Target, a DUF4325 domain-containing protein from Bacteroidaceae: MNEMIKLYDLFGTEIRSRSNADVLREKILDCNISIIDLSQITFISRSFADELCNLSESENIKIYNAKGIVKNMLSIVSESRKNKRIRKTDNAEMKEFSDFKSLSNFLSTIS

Starting antibody Fv (chains H: and L:, each numbered sequentially; target residues have no prefix): VH: QVQLVQSGAEVKKPGASVKVSCKAFGYGFTSYEMHWVRQAPGQGLEWVGWILPKRGITNYAQKFQGRVTMTRDTSISTAYMELSRLRSDDTAVYYCARAASLEIFLDYLAYWGQGTMVTVSS VL: DIQMTQSPSSVSASVGDRVTIACRASQSIDDDLNWYQQRPGKAPQLLIYAANKLQSGVPSRFSGSGSGTDFTLTINSLQPEDFATYYCQQAFSKHSTFGGGTKLEIK

Predicted complex (target, then binder):
């Protein structure tokens, strides 16, 4: 059974600070939440949006029912994080590629 | 190159169960949700649900709740969909499909398996 | 669940024609609307996501528009390979749903 949390129930219509993400994180872990519902949320700050993205990536959480300004903020933050991930992935891919070649060679010799 | 390879066609009797597999290639299997979509002969697409492979979290369409079970084996990058108490109207092609990006609020399906025909006949 | 209604259910057109296909949601889905093409005997292929964003590799003759409840897919200057069935999909809610499909046939 997947548990869903409606952020309106925790925070009301507007969520402005990064510290609210700590409250959300505790609730997610305590209740094994897997889905976040953004119904009735009319504003989120950039800092909170960034923490939502952090939580989703780290805890494998899906977010639904975002619209208007809230969805726009999430899109802006998600695009910004994608650019940072591309830079990290380029370095990791180069490193992983080197490791992958080494691993592939190793597997070829032992099989 | 992302590729999804599904198990072969199945013929089942009413009341039986079927388990379809979807092996993933070319990406980090645990990083993306896997969706299942079915299509009865001559009919439209019907969303069945998704699984998040990292923790095995699932989300099923209401119609299938209680009859569908989605699982995965991360060691072989394979997702599974099992449908129980089969009826003749469960006859369909069953597709696995991967979400297109890591964006957690955009569920669009860019990569599809070849489909698995499941026929339920008495 | 959010119901998606496509119209028309089928349309006949000739190569070179311009075709529009409509999709209506039973409630607002913002811009979380995707379009798929399915050729006979093949898996669906993503054409458009987020109402109007073209998937990589999709020809520019395809375009999407709309937000809220009313959406359209437009195909300019139909090519022989465009004769297929088209589906819309809402991805706004946790239980995604597809439209019933629109079959585009050669006249």

All structures and binding changes here are computed predictions, not laboratory measurements.

## Candidate 1

H:I104P, in CDR-H3, improves predicted binding. The isoleucine rests against C53, S56 and I63, with a backbone hydrogen bond to K62. Proline gives up C53, keeps the rest and adds a backbone-to-backbone hydrogen bond with I63. Its ring may hold the loop in a shape suited to pairing with this target strand. Elsewhere, H:E103 gains a hydrogen bond to S78 and L:D30 loses its salt bridge with K71. This becomes the parent sequence.

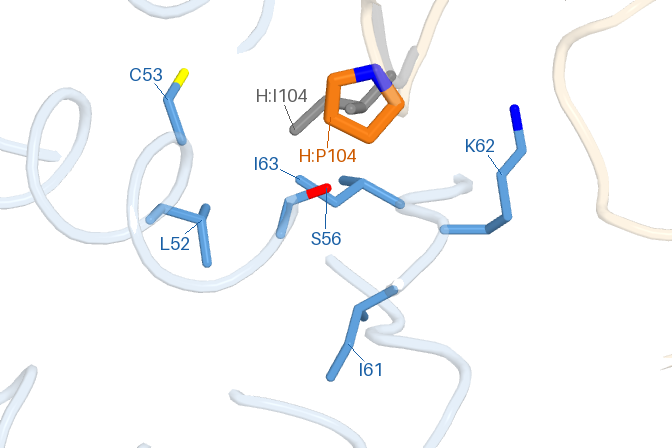
H:I104P beside S56, K62 and I63, with the old side chain gray, the new one orange and target residues blue. Each close-up shows one of several predicted models, with close polar atoms joined by dashes; the text follows the consensus of the predictions, so the two can differ.

## Candidate 2

H:E103D with L:F92Q is favored by the calculation. The shorter acid in CDR-H3 keeps the hydrogen bond to S78 and forms a salt bridge with K82. In CDR-L3, glutamine preserves phenylalanine's backbone pairing with N65 and its contact with N65 and K67, while adding hydrogen bonds to the backbone of N65 and A66. Either edit could account for the gain, and both carry forward.

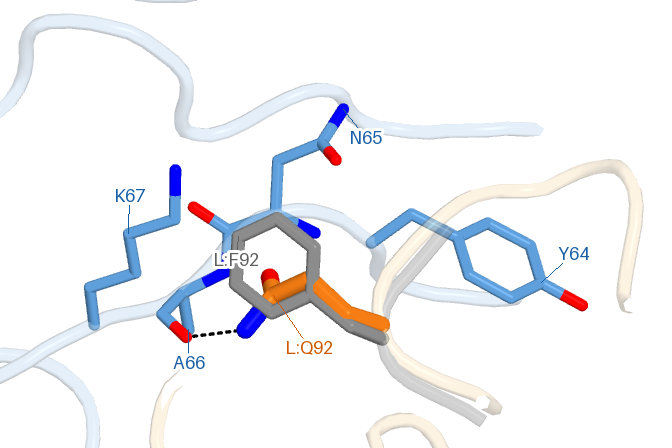
L:F92Q beside N65, A66 and K67.

## Candidate 3

With H:K54N, H:P104R and L:K94L, predicted binding is greatly reduced. In the parent sequence, H:K54 grazes N60, H:P104 fits against S56 and I63, and L:K94 lies on M4 and Y64. The variant cannot be placed reliably, so its contacts are unknown. A long, charged arginine may fit poorly in the proline's site, but that edit is not isolated. None is kept.

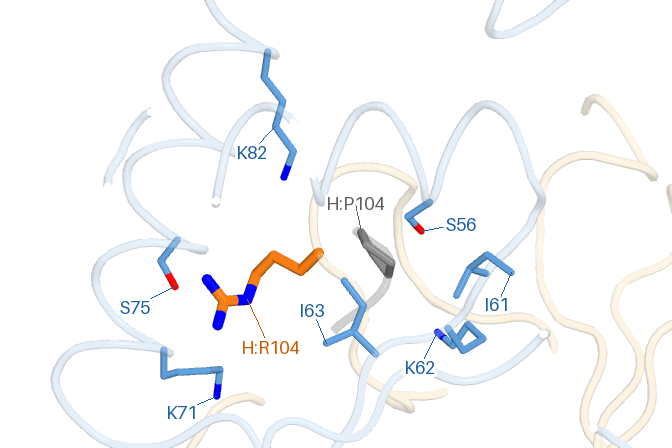
H:P104R laid onto the parent pose, near S56, K62 and I63.

## Candidate 4

The calculation strongly disfavors H:N59V plus L:Q92E. H:N59 in CDR-H2 only brushes I35 and Y64, whereas L:Q92 bonds to the backbone of N65 and A66. Glutamate cannot donate hydrogen bonds to backbone carbonyls as glutamine can. That is a plausible cause, though no dependable complex emerges to confirm it. The parent sequence stays.

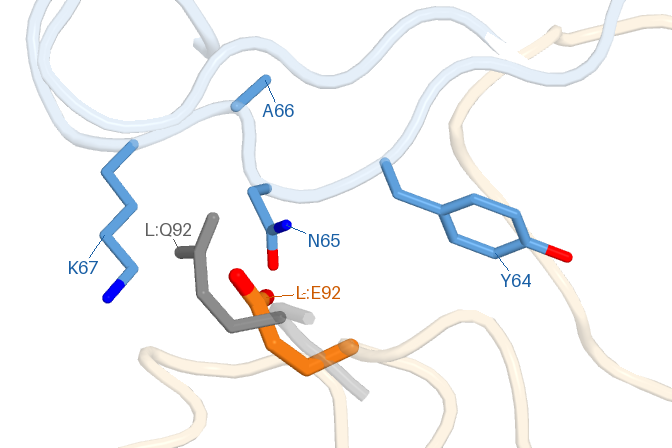
L:Q92E next to Y64, N65, A66 and K67.

## Candidate 5

H:F105N and L:A91L sharply reduce predicted binding. The CDR-H3 phenylalanine spans strand residue I63 and helix residues K71, L74, S75 and S78. Asparagine reaches only S75, where it hydrogen-bonds. L:91 skims Y64 before and after. H:K54 gains bonds to S58 and N60, but the H:D103 salt bridge with K82 disappears. Loss of broad aromatic packing is the likeliest explanation, and both edits are dropped.

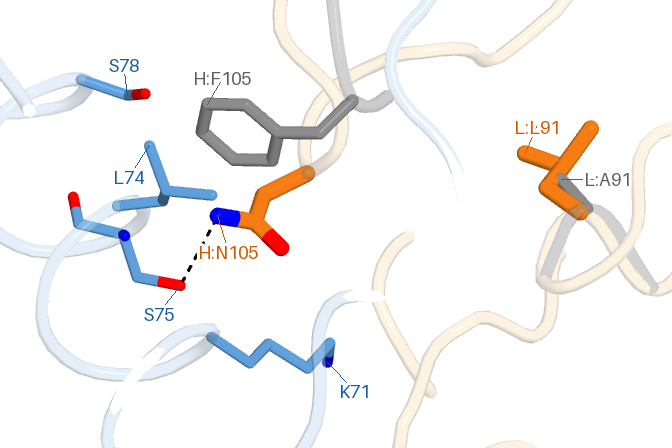
H:F105N and L:A91L with K71, L74, S75 and S78, the old binder laid onto the new pose.

## Candidate 6

Together, H:E33D, H:Y108N and L:K94P improve predicted binding. Aspartate in CDR-H1 retains the salt bridge with K62, and H:108 has no persistent target contact in either form. Proline at L:94 stays on Y64 but leaves M4. H:W50 also stops packing against Y64, and H:P104 loses its backbone bond to K62. These contacts do not explain the gain. All three edits enter the parent sequence.

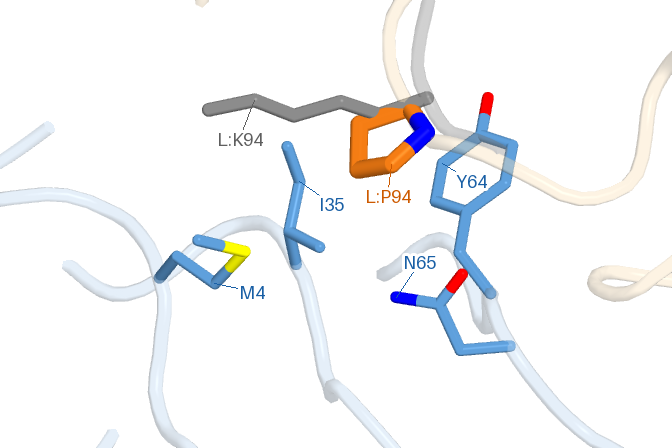
L:K94P near M4, I35 and Y64.

## Candidate 7

H:T30S, H:L52Q and H:D107I are heavily disfavored by the calculation. H:T30 is peripheral, but H:L52 covers N60 and K62, and H:D107 forms a salt bridge with K62 and a hydrogen bond to Y64. The variant has no trustworthy modelled placement. Removing both an acid and a hydrophobic neighbor from K62 may be responsible. The edits are discarded.

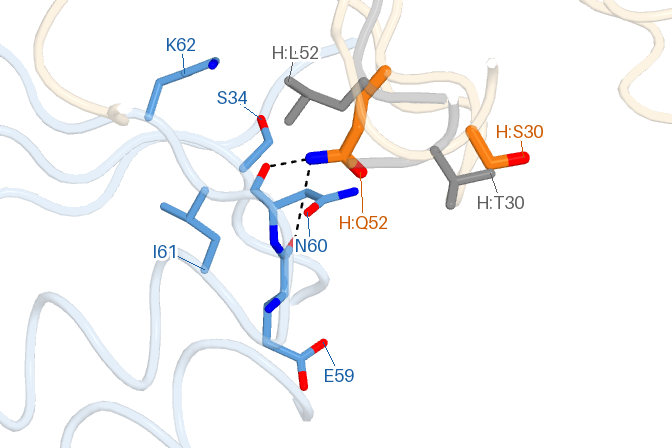
H:L52Q and H:T30S around E59, N60 and K62.

## Candidate 8

Predicted binding falls steeply with H:W50R, H:L52D and L:H95V. In CDR-H2, arginine keeps tryptophan's hydrogen bond to Y64 but not its packing on I35 and K62. Aspartate trades leucine's cover of N60 and K62 for a hydrogen bond to N60. L:95 makes no stable contact either way. H:D33 loses its salt bridge with K62, and new bridges from H:K54 and H:R55 to E59 do not compensate. This suggests that K62 needs nonpolar neighbors as well as charge partners. The parent sequence stands.

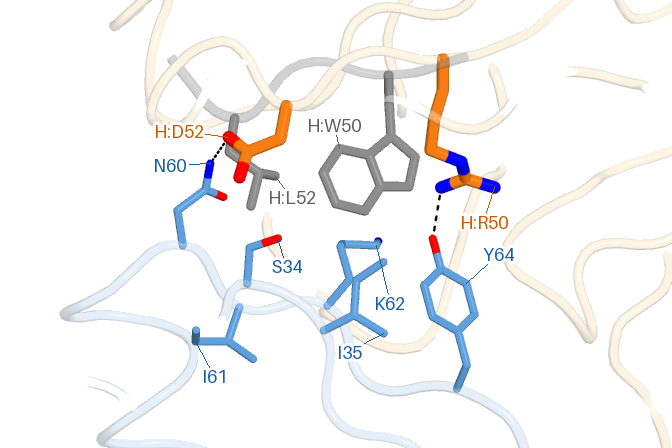
H:W50R and H:L52D facing I35, N60, K62 and Y64.

## Candidate 9

H:D107I paired with L:P94Y greatly reduces predicted binding. Isoleucine still touches Y64 but can neither hydrogen-bond to it nor balance the charge of K62. Tyrosine extends beyond proline's Y64 contact to M4, I35 and D37, hydrogen-bonding to the last. Meanwhile, L:Q92 loosens its hold on N65 and L:D30 loses its bond to the G68 backbone. The added surface apparently cannot offset the lost polar interactions. Neither edit is retained.

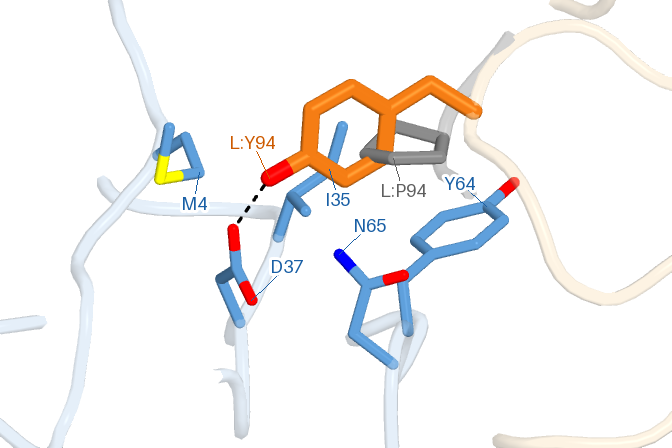
L:P94Y among M4, I35, D37 and Y64.

## Candidate 10

L:P94S leaves predicted binding essentially unchanged. Serine sits against Y64 as proline does, so the ring seems dispensable here. The parent sequence keeps proline.

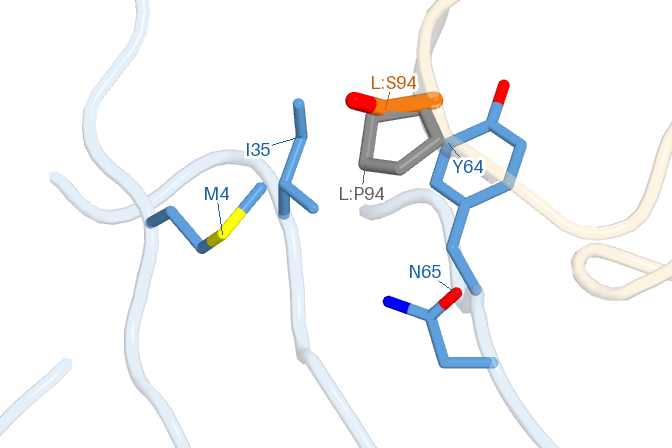
L:P94S beside I35, Y64 and N65.

## Candidate 11

The calculation disfavors H:L102S with L:Q92S. Neither residue at H:102 engages the target consistently. Serine at L:92 loses glutamine's hydrogen bonds to N65 and A66 and only grazes Y64, N65 and K67. It is probably too short to serve this target loop, although an indirect effect of H:L102S remains possible. Both are set aside.

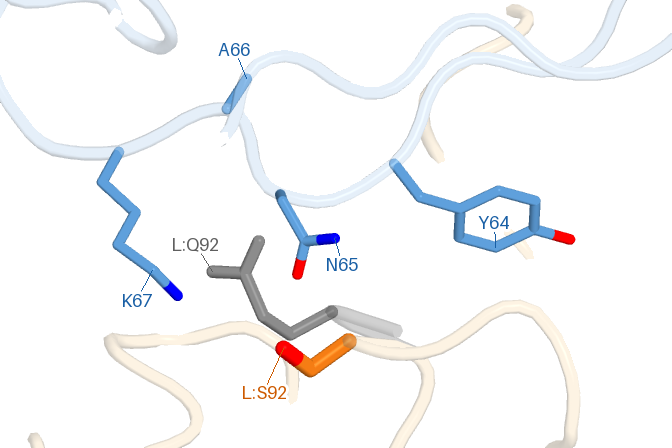
L:Q92S near N65, A66 and K67.

## Candidate 12

H:D33E and H:R55L bring a large reduction in predicted binding. Restoring glutamate preserves the K62 salt bridge, and H:P104 regains its backbone bond to K62. Arginine at H:55 hydrogen-bonds to N32 and the backbone of I33 and E59, whereas leucine has no side-chain donors and scarcely reaches E59 and N60. That lost network is the more likely cause. The parent sequence is kept.

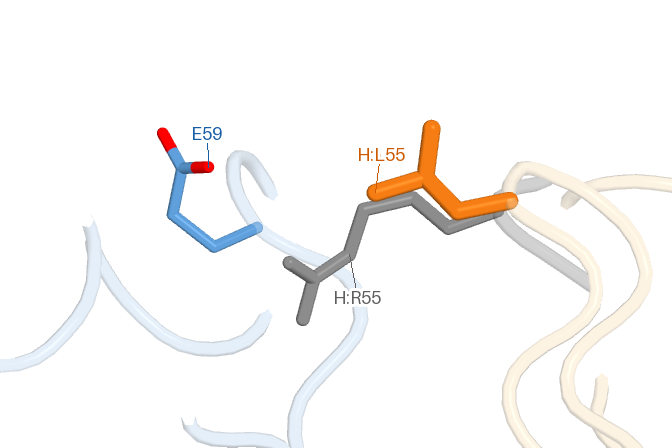
H:R55L near E59, the old binder laid onto the new pose.

## Candidate 13

Predicted binding is reduced by H:P104F, L:Q92F and L:H95L. Phenylalanine at H:104 keeps the backbone pairing with I63 and the S56 contact, but leans on K62 instead of I63, while H:D33 stops packing against K62. Reverting L:92 removes the side-chain hydrogen bonds to N65 and A66 and the K67 contact. L:95 still has no lasting partner. Either phenylalanine could contribute, and no edit carries forward.

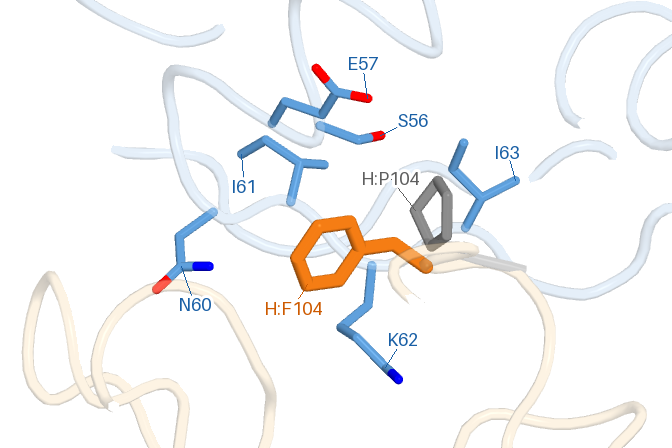
H:P104F beside S56, K62 and I63.

## Candidate 14

H:K54N, H:P104I and L:P94L are strongly disfavored by the calculation. Asparagine loses the backbone bond that H:K54 makes to N60. Isoleucine touches S56 but loses I63, and leucine adds I35 to the Y64 contact. The binder also shifts, losing H:D107 packing on Y64 and the L:Q92 bond to A66, so the cost cannot be assigned to one site. The parent sequence remains.

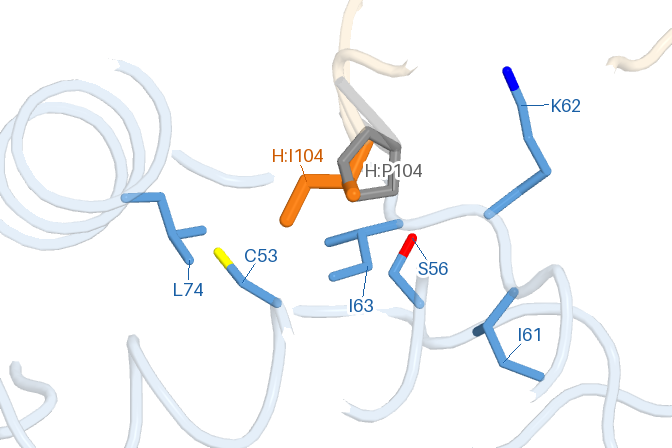
H:P104I near C53, S56 and I63.

## Candidate 15

With L:D32Y and L:H95K, predicted binding drops substantially. Tyrosine in CDR-L1 replaces the salt bridge to K71 with packing on A66 and K71 and a bond to the A66 backbone. L:95 again makes no sustained contact. L:Q92 loses its hydrogen bonds to N65, and L:D30 its bond to G68. The bulky ring may disturb its neighbors as well as removing a useful charge. Both edits are rejected.

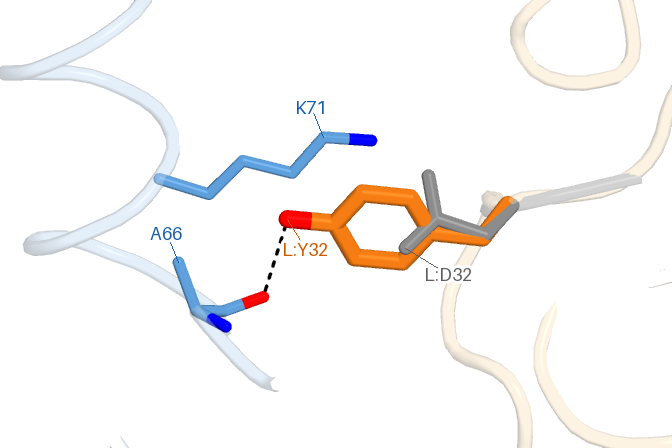
L:D32Y with A66 and K71, the old binder laid onto the new pose.

## Candidate 16

The set H:L52I, H:N59F and H:L106V greatly reduces predicted binding. Isoleucine retains the N60 and K62 contacts, phenylalanine settles more fully on I35, and H:106 stays at the edge of K62. These local contacts do not explain the outcome. Indirect losses may matter more: H:R55 releases the I33 backbone, H:F105 leaves K71, and L:D30 loses its G68 bond. The parent sequence holds.

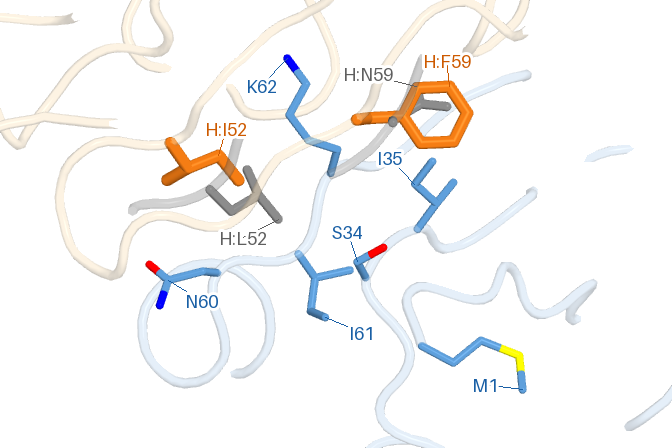
H:L52I and H:N59F around I35, N60 and K62.

## Candidate 17

H:R55Y is disfavored by the calculation. Tyrosine merely brushes S58 and E59, replacing none of arginine's hydrogen bonds to N32, I33 and E59. This lone edit supports the reading of candidate 12 that arginine's reach and donor groups suit this site. Arginine stays.

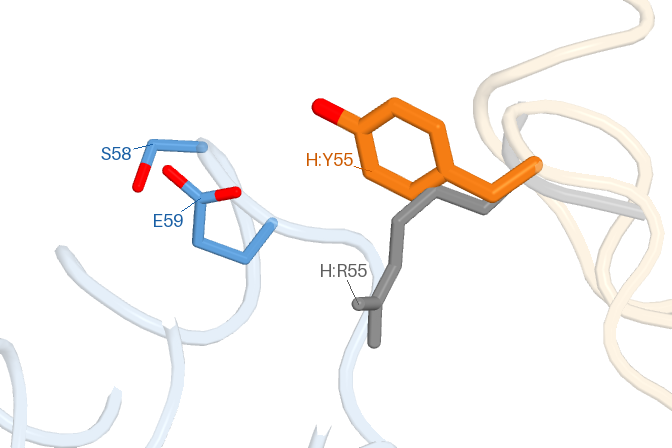
H:R55Y near S58 and E59, the old binder laid onto the new pose.

## Final design

Candidate 6 is the best overall, with a confidently modelled interface and predicted binding far better than at the start. It carries H:E33D, H:E103D, H:I104P, H:Y108N, L:F92Q and L:K94P.

Final sequence: VH: QVQLVQSGAEVKKPGASVKVSCKAFGYGFTSYDMHWVRQAPGQGLEWVGWILPKRGITNYAQKFQGRVTMTRDTSISTAYMELSRLRSDDTAVYYCARAASLDPFLDNLAYWGQGTMVTVSS VL: DIQMTQSPSSVSASVGDRVTIACRASQSIDDDLNWYQQRPGKAPQLLIYAANKLQSGVPSRFSGSGSGTDFTLTINSLQPEDFATYYCQQAQSPHSTFGGGTKLEIK

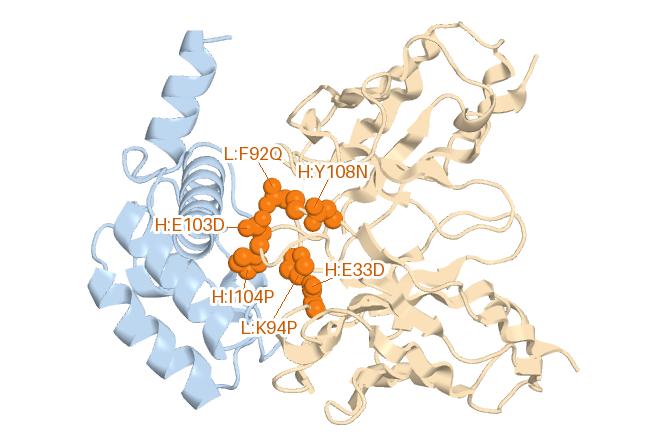
The final complex, with the target pale blue, the binder pale orange and side chains that differ from the start as orange spheres.

## What the predictions favor

The modelled interface centers on the target strand K62–Y64. The predictions favor acids at H:33 and H:107 for K62, with the hydrophobic H:W50 and H:L52 alongside. They prefer proline at H:104, pairing with the I63 backbone. Toward the neighboring helix, they favor an aromatic ring at H:105, aspartate at H:103 for S78 and K82, and acids at L:31 and L:32 for K71. The target's loops suit long hydrogen-bond donors: arginine at H:55 and glutamine at L:92.

Only the preferences at H:104 and H:55, and the tolerance for serine at L:94, rest on single edits. The others are inferred from contacts and combined edits.

The calculations argue against removing the acids that face K62 and K71, making the hydrophobic contacts polar, or giving up hydrogen bonds to the target backbone. Larger side chains that add contacts do not raise predicted binding when those established interactions are lost.